Interviewer: What surface of the target does this antibody Fv cover?

Designer: It covers a patch of helices, strand residues and loops on the BRCT domain of DNA ligase from Brevibacillus brevis. All structures and binding outcomes here are computed rather than measured, with designs ranked by how a model scores the interface.

Interviewer: The target sequence is: GADLPFSGKTIVLTGTLTQMSRQEAEEAIARLGGKVTGSVSKKTDLVIAGEKAGSKLEKAEKLGVAVMDEAGFLQVLESNA

The starting Fv is: VH: EVQLVQSGAEVKKPGASVKVSCKASGYTFTFYFMHWVRQAPGQGLEWIGYIDPEDGYTTYRRKFQGRVTMTADTSTSTVYMELSSLRSEDTAVYYCARGVGESYDYALGYWGQGTLVTVSS VL: DVQVTQSPSSLSASVGDRVTITCRSSQSLSFGKGYNFLSWYLHKPGKAPQLLIYEASNLESGVPDRFSGSGSGTDFTLTISSLQPEDFATYYCQQRLLNPLTFGQGTKVEIK

Predicted structure:
Amino acid sequence: GADLPFSGKTIVLTGTLTQMSRQEAEEAIARLGGKVTGSVSKKTDLVIAGEKAGSKLEKAEKLGVAVMDEAGFLQVLESNA
Amino acid sequence: EVQLVQSGAEVKKPGASVKVSCKASGYTFTFYFMHWVRQAPGQGLEWIGYIDPEDGYTTYRRKFQGRVTMTADTSTSTVYMELSSLRSEDTAVYYCARGVGESYDYALGYWGQGTLVTVSS
Amino acid sequence: DVQVTQSPSSLSASVGDRVTITCRSSQSLSFGKGYNFLSWYLHKPGKAPQLLIYEASNLESGVPDRFSGSGSGTDFTLTISSLQPEDFATYYCQQRLLNPLTFGQGTKVEIK
């Protein structure tokens, strides 16, 4: 319910994940209460950056939006399996 | 400033395919999803799916799964939607649309002018 | 799929009338802290749809303030406080919380 790790959070995926497909990541985020969006803004709660993340990662850094790499994302998934 | 310009009207026979283009300008193409929505004569609006131009990821409404393909060409800032095995029920105006941004990527604030596809029996 | 149902399907009104259109969702559209993932559009024949309201009550830039949205959860209302000649059109609500994105059936507002 309300205590899921991504509950009520908007999340942007950028770059290439090596351990799962984009579809698998979106499904996992939804299962944990989040919603994937395409654009980064000050309202974005989290950016998950895979390999070769580009200008969306740069925008997140400029706006002070939290960034998580793939390893961190996988740890959240494992802890909430 | 944001502009979405679509290819012209098409007339097709049942069983054929159609490929509609949507050229985007006035914003960073890879930062936003591009949605496709259609309206058949006398009907309401129907969402088809979206593409993320950054990596080509697509999500389609289930009724179109297997018949629709969306692609993006970042060098020309153009999205394409191809619909195959056309039926008379696919006669509709097809729109590309982009969200307003600022994390409202599904609130469709920018629309192309529409492309009429007519499937004549 | 989340279904959204509009009422009425059509209505006749005169310039200056107050018009209300309702939209009911089969599931709550609430997300996070106070967000409601419902949008309202205006659509005229031969033109692209126009976004009026997003997040249930936020007026899109350039839309006159005679348009307002209210509601939360499953029940939402679009209000036009004083109908103008350019407001005769079909109005759609749209839920945008879950895929597939779904639109209501539409409400046609016609001249009485």
């Amino acid at each position: 319910g309300a205590d899921l790790p991504f509950s009520g959070k908007t999340i942007v995926l950028t770059g290439t994940l090596t351990q799962m497909s984009r579809q698998e990541a979106e499904e996992a985020i939804a299962r944990l209460g989040g919603k994937v969006t395409g654009s980064v803004s000050k309202k974005t709660d989290l950016v998950i950056a895979g390999e070769k993340a580009g200008s969306k990662l740069e925008k997140a850094e400029k706006l002070g939006v939290a960034v998580m790499d793939e390893a961190g994302f996988l740890q959240v998934l494992e802890s909430n399996a | 400033e944001v502009q979405l310009v679509q290819s012209g009207a098409e007339v097709k026979k049942p069983g054929a395919s159609v490929k509609v283009s949507c050229k985007a300008s006035g914003y960073t193409f890879t930062f936003y999803f591009m949605h496709w929505v259609r309206q058949a004569p006398g009907q309401g609006l129907e969402w088809i799916g979206y593409i993320d131009p950054e990596d080509g990821y697509t999500t389609y409404r289930r009724k179109f799964q297997g018949r629709v393909t969306m692609t993006a060409d970042t060098s020309t800032s153009t999205v394409y939607m191809e619909l195959s095995s056309l039926r008379s029920e696919d006669t509709a105006v097809y729109y590309c649309a982009r969200g307003v941004g600022e994390s409202y990527d599904y609130a469709l604030g920018y629309w192309g002018q529409g492309t009429l596809v007519t499937v004549s029996s | 799929d989340v279904q959204v149902t509009q009422s009425p399907s059509s209505l006749s009104a005169s310039v200056g009338d107050r018009v209300t259109i309702t939209c009911r969702s089969s599931q709550s559209l609430s997300f996070g802290k106070g967000y409601n993932f419902l949008s309202w559009y205006l659509h005229k024949p031969g033109k692209a749809p126009q976004l009026l309201i997003y997040e249930a009550s936020n007026l899109e830039s350039g839309v006159p303030d005679r348009f307002s949205g209210s509601g939360s959860g499953t029940d939402f209302t679009l209000t036009i406080s004083s109908l103008q000649p350019e407001d005769f059109a079909t109005y759609y609500c749209q839920q945008r919380l879950l895929n597939p994105l779904t639109f209501g059936q539409g409400t046609k507002v016609e001249i009485k």

How do we tell their residues apart?

Designer: H: and L: mark the binder's heavy and light chains, each numbered sequentially, and target residues have no prefix. Each design is built on and compared with the baseline, the best so far.

Interviewer: What does H:p.Tyr104Asn do?

Designer: It gives a far better predicted binder, which becomes the baseline. The CDR-H3 tyrosine hydrogen-bonds to Lys43, whereas asparagine only grazes Ser39. Elsewhere, H:Glu54 gains a salt bridge with Lys56. The smaller side chain may let the Fv settle more favorably, but its own contacts don't explain the gain.

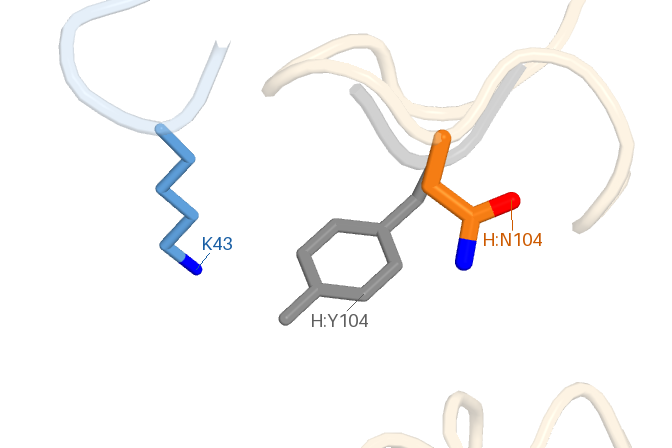
H:p.Tyr104Asn is shown near Lys43, with the old side chain gray, the new one orange and the target blue. Here and below, any dashes link polar atoms that lie close in one sampled model; the text follows the consensus of the predictions, so the two can differ.

Interviewer: And H:p.Tyr57Glu/L:p.Gly32Tyr?

Designer: That design underperforms badly in silico. In the baseline, H:Tyr57 of CDR-H2 lies against helix residues Arg22, Gln23 and Glu26, while L:Gly32 of CDR-L1 just reaches Gly8. The variant has no reliable placement. Glutamate might be repelled by Glu26, or the new tyrosine might crowd the Gly8 loop.

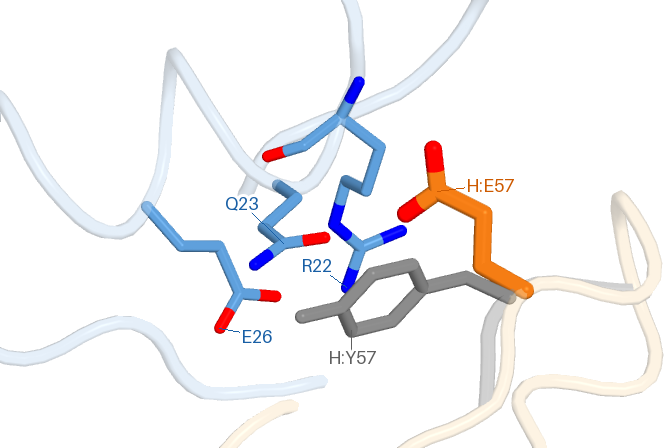
H:p.Tyr57Glu is overlaid on the earlier pose beside Arg22, Gln23 and Glu26.

Interviewer: How does H:p.Phe33Lys fare?

Designer: It is far inferior by the score. This CDR-H1 ring rests on Thr37 and Gly38, and with lysine the complex becomes uncertain. Glycine leaves the target backbone accessible, which probably suits a flat ring better than a flexible, charged chain.

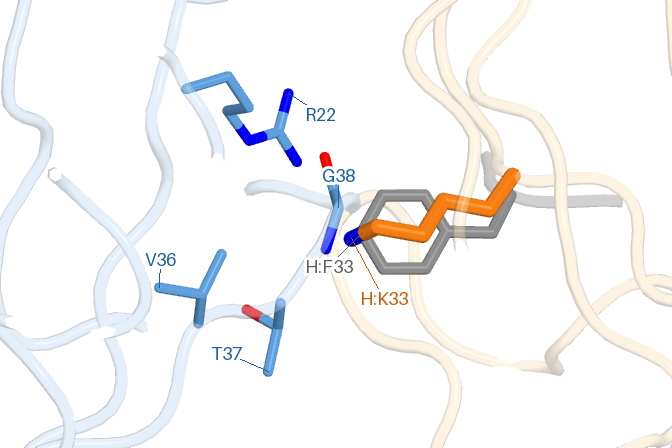
H:p.Phe33Lys is placed on the earlier pose with Arg22, Val36, Thr37 and Gly38.

Interviewer: What about H:p.Asp105Arg?

Designer: It is a much poorer predicted binder. The CDR-H3 aspartate nestles against Thr37, Gly38 and Ser39, hydrogen-bonding to the backbone of the latter two and to the serine side chain. Arginine yields no dependable pose, plausibly because a long hydrogen-bond donor cannot replace a compact acceptor.

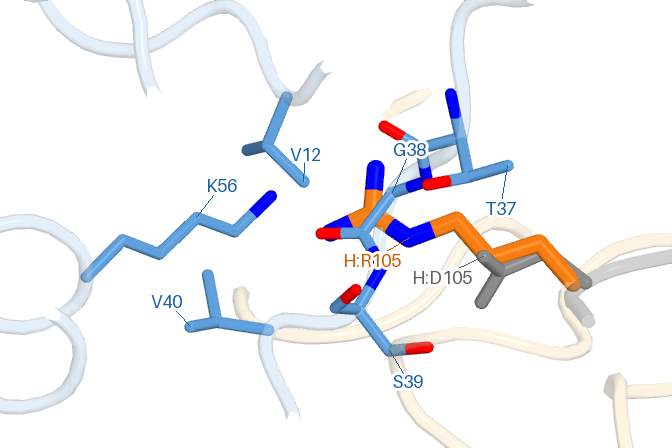
H:p.Asp105Arg is superimposed on the earlier pose near Thr37, Gly38 and Ser39.

Interviewer: What happens with H:p.Phe31Asn?

Designer: It underperforms by a wide margin in silico. The CDR-H1 phenylalanine covers Ser55, Lys56 and Lys59 on a helix, and the asparagine variant cannot be placed with confidence. A ring can lie along the hydrocarbon stems of lysines, and asparagine presumably loses that without compensation.

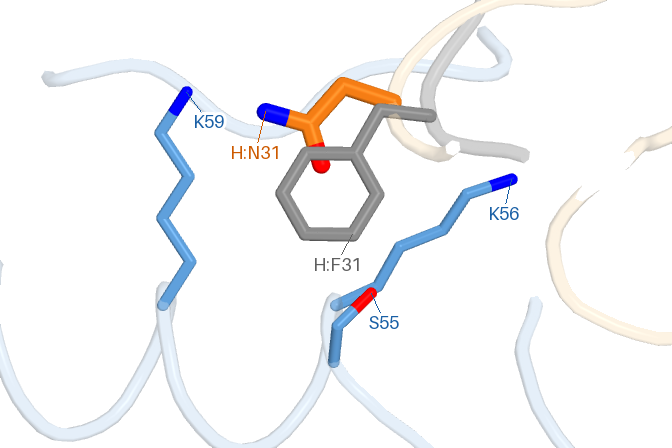
H:p.Phe31Asn appears with Ser55, Lys56 and Lys59.

Interviewer: And the pair H:p.Tyr32Asn/L:p.Gly32His?

Designer: By the score, it is greatly inferior. In CDR-H1, the tyrosine's packing against Ser39 dwindles to a glancing touch, and H:Asp105 loses Thr37. The histidine now leans on Gly8, and H:Tyr50 gains a hydrogen bond to Glu26. Looser packing around Ser39 may outweigh those additions, though neither mutation is isolated.

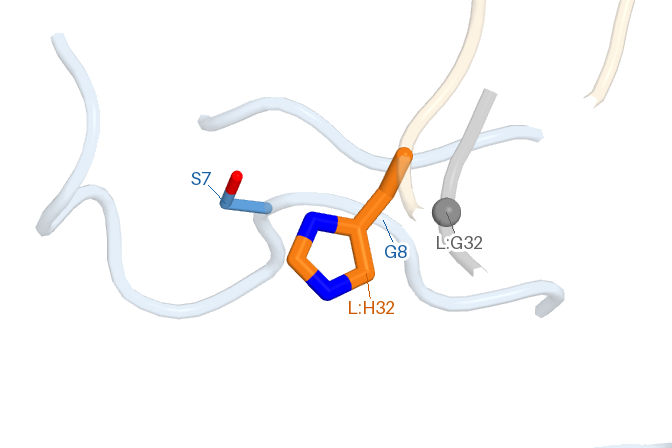
L:p.Gly32His is drawn beside Ser7 and Gly8.

Interviewer: Where does H:p.Asp55Leu rank?

Designer: It is a far poorer predicted binder. The CDR-H2 aspartate forms a salt bridge with Arg22, while leucine sits against Gly15 instead. H:Tyr57 also loses Glu26, and H:Ser103 loses a backbone hydrogen bond to Ser39. Nonpolar contact seems a poor trade for the charge pair.

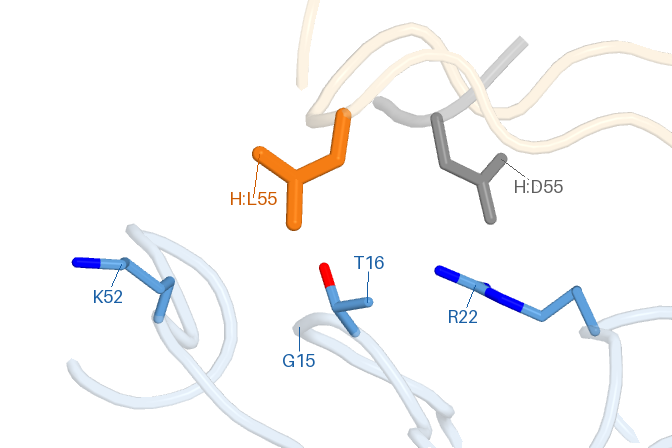
H:p.Asp55Leu is shown among Gly15, Thr16, Arg22 and Lys52.

Interviewer: What about H:p.Tyr50His?

Designer: It outperforms the baseline in silico and is carried forward with H:Asn104. The CDR-H2 tyrosine only brushes Glu26, and histidine has no consistent target contact. However, L:Glu55 in CDR-L2 gains a salt bridge with Lys43, so the benefit may be indirect.

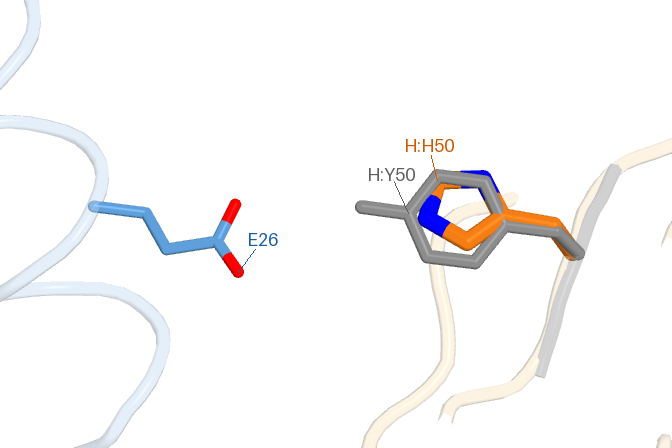
H:p.Tyr50His appears with Glu26.

Interviewer: How does H:p.Glu54Gly/H:p.Gly101Asp compare?

Designer: It is far inferior by the score. H:Glu54 in CDR-H2 hydrogen-bonds to Thr14 and fits against it and Lys56, while H:Gly101 in CDR-H3 skims Ser39. No convincing pose remains after the changes. Deleting the glutamate side chain could be responsible, as could crowding from the new aspartate.

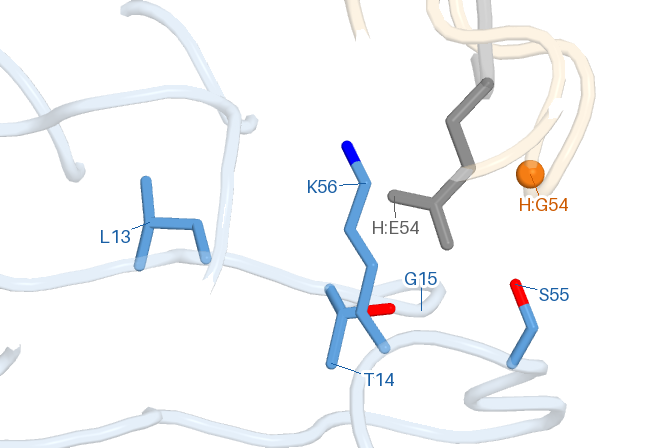
H:p.Glu54Gly is shown near Thr14, Gly15 and Lys56.

Interviewer: And H:p.Phe31Thr/L:p.Phe31Ser?

Designer: In silico, it underperforms severely. The heavy-chain ring covers Ser55, Lys56 and Lys59, and the CDR-L1 ring covers Gly8, Lys9, Gly34 and Lys35. With small polar residues at both, the binding mode is unresolved. Lost packing is a likely cause, but each ring's share is unknown.

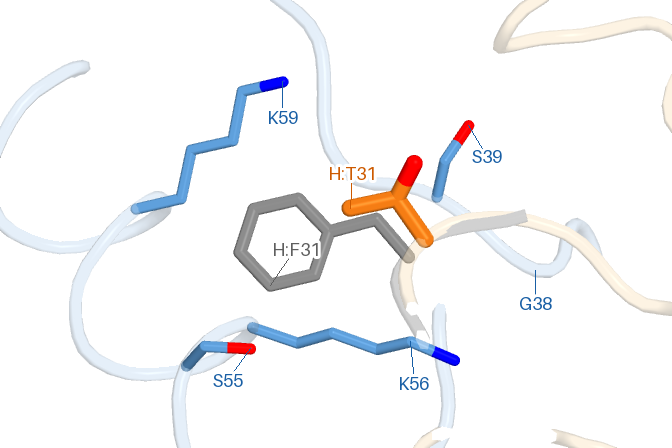
H:p.Phe31Thr is drawn with Gly38, Ser39, Ser55, Lys56 and Lys59.

Interviewer: What comes of H:p.Phe31Asp/H:p.Ser103Leu?

Designer: The result is a much poorer predicted binder. Aspartate trades the ring's helix packing for a salt bridge with Lys59 and a backbone-to-backbone hydrogen bond with Ser39. In CDR-H3, the serine's hydrogen bonds to Ser39, Ser41 and Thr44 give way to one from leucine's backbone to Lys35, while contact with Lys43 persists.

The pose shifts, bringing H:Glu54 to Ser55 and pairing L:Arg96 with Glu26, but costing packing at Thr14, Gln23 and Glu26. Losing the serine's polar network may drive that rearrangement.

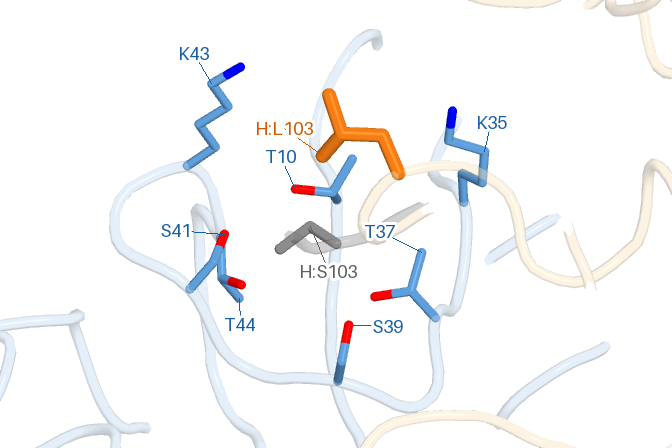
H:p.Ser103Leu appears among Lys35, Ser39, Ser41, Lys43 and Thr44.

Interviewer: What about H:p.Asp52Arg?

Designer: In silico, it greatly underperforms the baseline. The CDR-H2 aspartate forms a salt bridge with Arg22, and the arginine variant has no trustworthy pose. Reversing the charge probably turns attraction into repulsion.

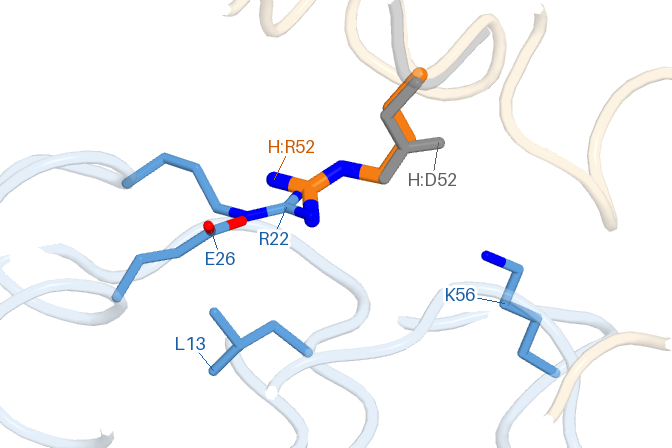
H:p.Asp52Arg is placed on the earlier pose near Leu13, Arg22, Glu26 and Lys56.

Interviewer: And H:p.Phe31Asp/L:p.Arg96Leu?

Designer: It is far superior by the score, and both mutations join the baseline. Aspartate replaces the ring's packing with a hydrogen bond to Ser55. In CDR-L3, leucine keeps the backbone hydrogen bond to Lys35 while removing a positive charge beside that lysine. H:Glu54 gains a hydrogen bond to the Gly15 backbone but loses packing against Lys56, L:Phe31 reaches Thr10, and H:Ser103 loses its bonds to Ser39.

Relieved repulsion and a better charge match to this lysine-rich surface are plausible reasons, though neither mutation can take the credit alone.

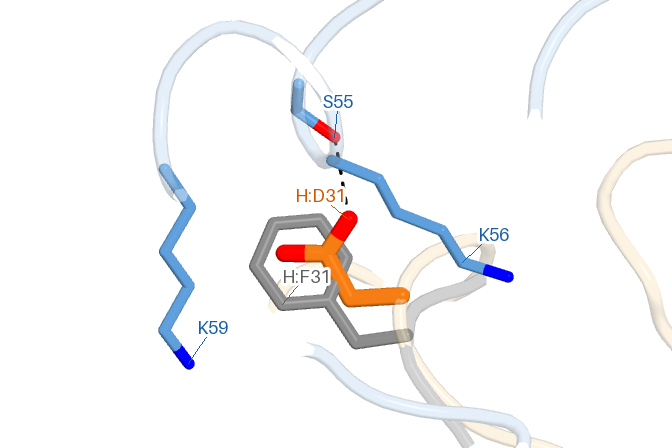
H:p.Phe31Asp appears with Ser55, Lys56 and Lys59.

Interviewer: What does H:p.Tyr57Ser/L:p.Asn58Thr do?

Designer: It underperforms heavily in silico. H:Tyr57 spans Arg22, Gln23 and Glu26, whereas L:Asn58 in CDR-L2 hardly meets Lys43. The variant's placement is uncertain. Losing the ring is the likelier cause, although both replacements of this tyrosine come with a second mutation.

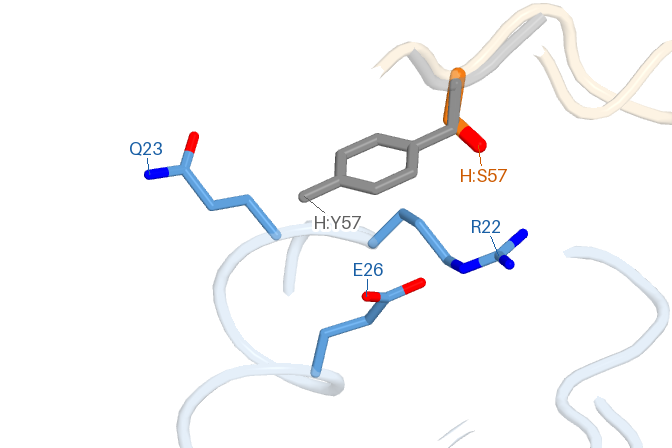
H:p.Tyr57Ser is overlaid on the earlier pose beside Arg22, Gln23 and Glu26.

Interviewer: How does L:p.Phe37Trp fare?

Designer: It is about level by the score, so the baseline keeps phenylalanine. That CDR-L1 ring rests against Lys35, and tryptophan extends to Thr10 and Thr37 as well. The wider contact brings no clear predicted gain, for reasons the contacts don't reveal.

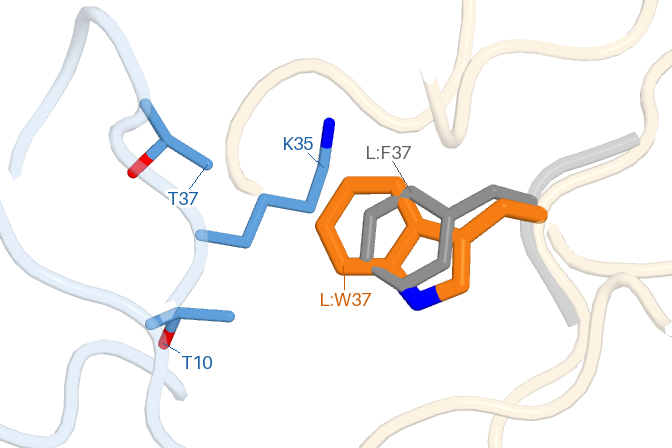
L:p.Phe37Trp is shown with Thr10, Lys35 and Thr37.

Interviewer: Which design is best overall?

Designer: H:p.Phe31Asp/H:p.Tyr50His/H:p.Tyr104Asn/L:p.Arg96Leu, a far better predicted binder than the start, with a confidently modelled interface. Its sequence is: VH: EVQLVQSGAEVKKPGASVKVSCKASGYTFTDYFMHWVRQAPGQGLEWIGHIDPEDGYTTYRRKFQGRVTMTADTSTSTVYMELSSLRSEDTAVYYCARGVGESNDYALGYWGQGTLVTVSS VL: DVQVTQSPSSLSASVGDRVTITCRSSQSLSFGKGYNFLSWYLHKPGKAPQLLIYEASNLESGVPDRFSGSGSGTDFTLTISSLQPEDFATYYCQQLLLNPLTFGQGTKVEIK

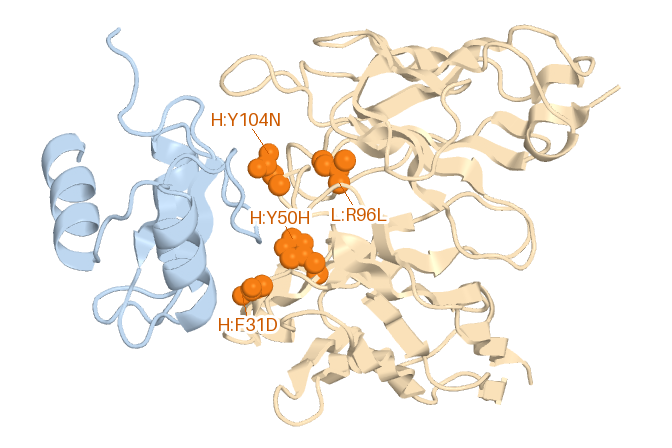
The whole final complex shows the target in pale blue, the binder in pale orange and the side chains that differ from the start as orange spheres.

Interviewer: What does this target want from a binder?

Designer: The predictions favor acidic side chains at H:Asp52 and H:Asp55 facing Arg22, and a compact acceptor at H:Asp105 and a ring at H:Phe33 against the Gly38 loop. They prefer the smaller H:His50 and H:Asn104 to tyrosines. Paired mutations suggest keeping H:Glu54 by Thr14 and Lys56, a small polar residue at H:Ser103, and rings at H:Tyr32, H:Tyr57 and L:Phe31. H:Asp31 is favored together with a neutral L:Leu96 beside Lys35, whereas H:Asn31 is disfavored.

The predictions argue against adding positive charge near Arg22 or the Gly38 loop, and against assuming that a larger ring with more contact must help.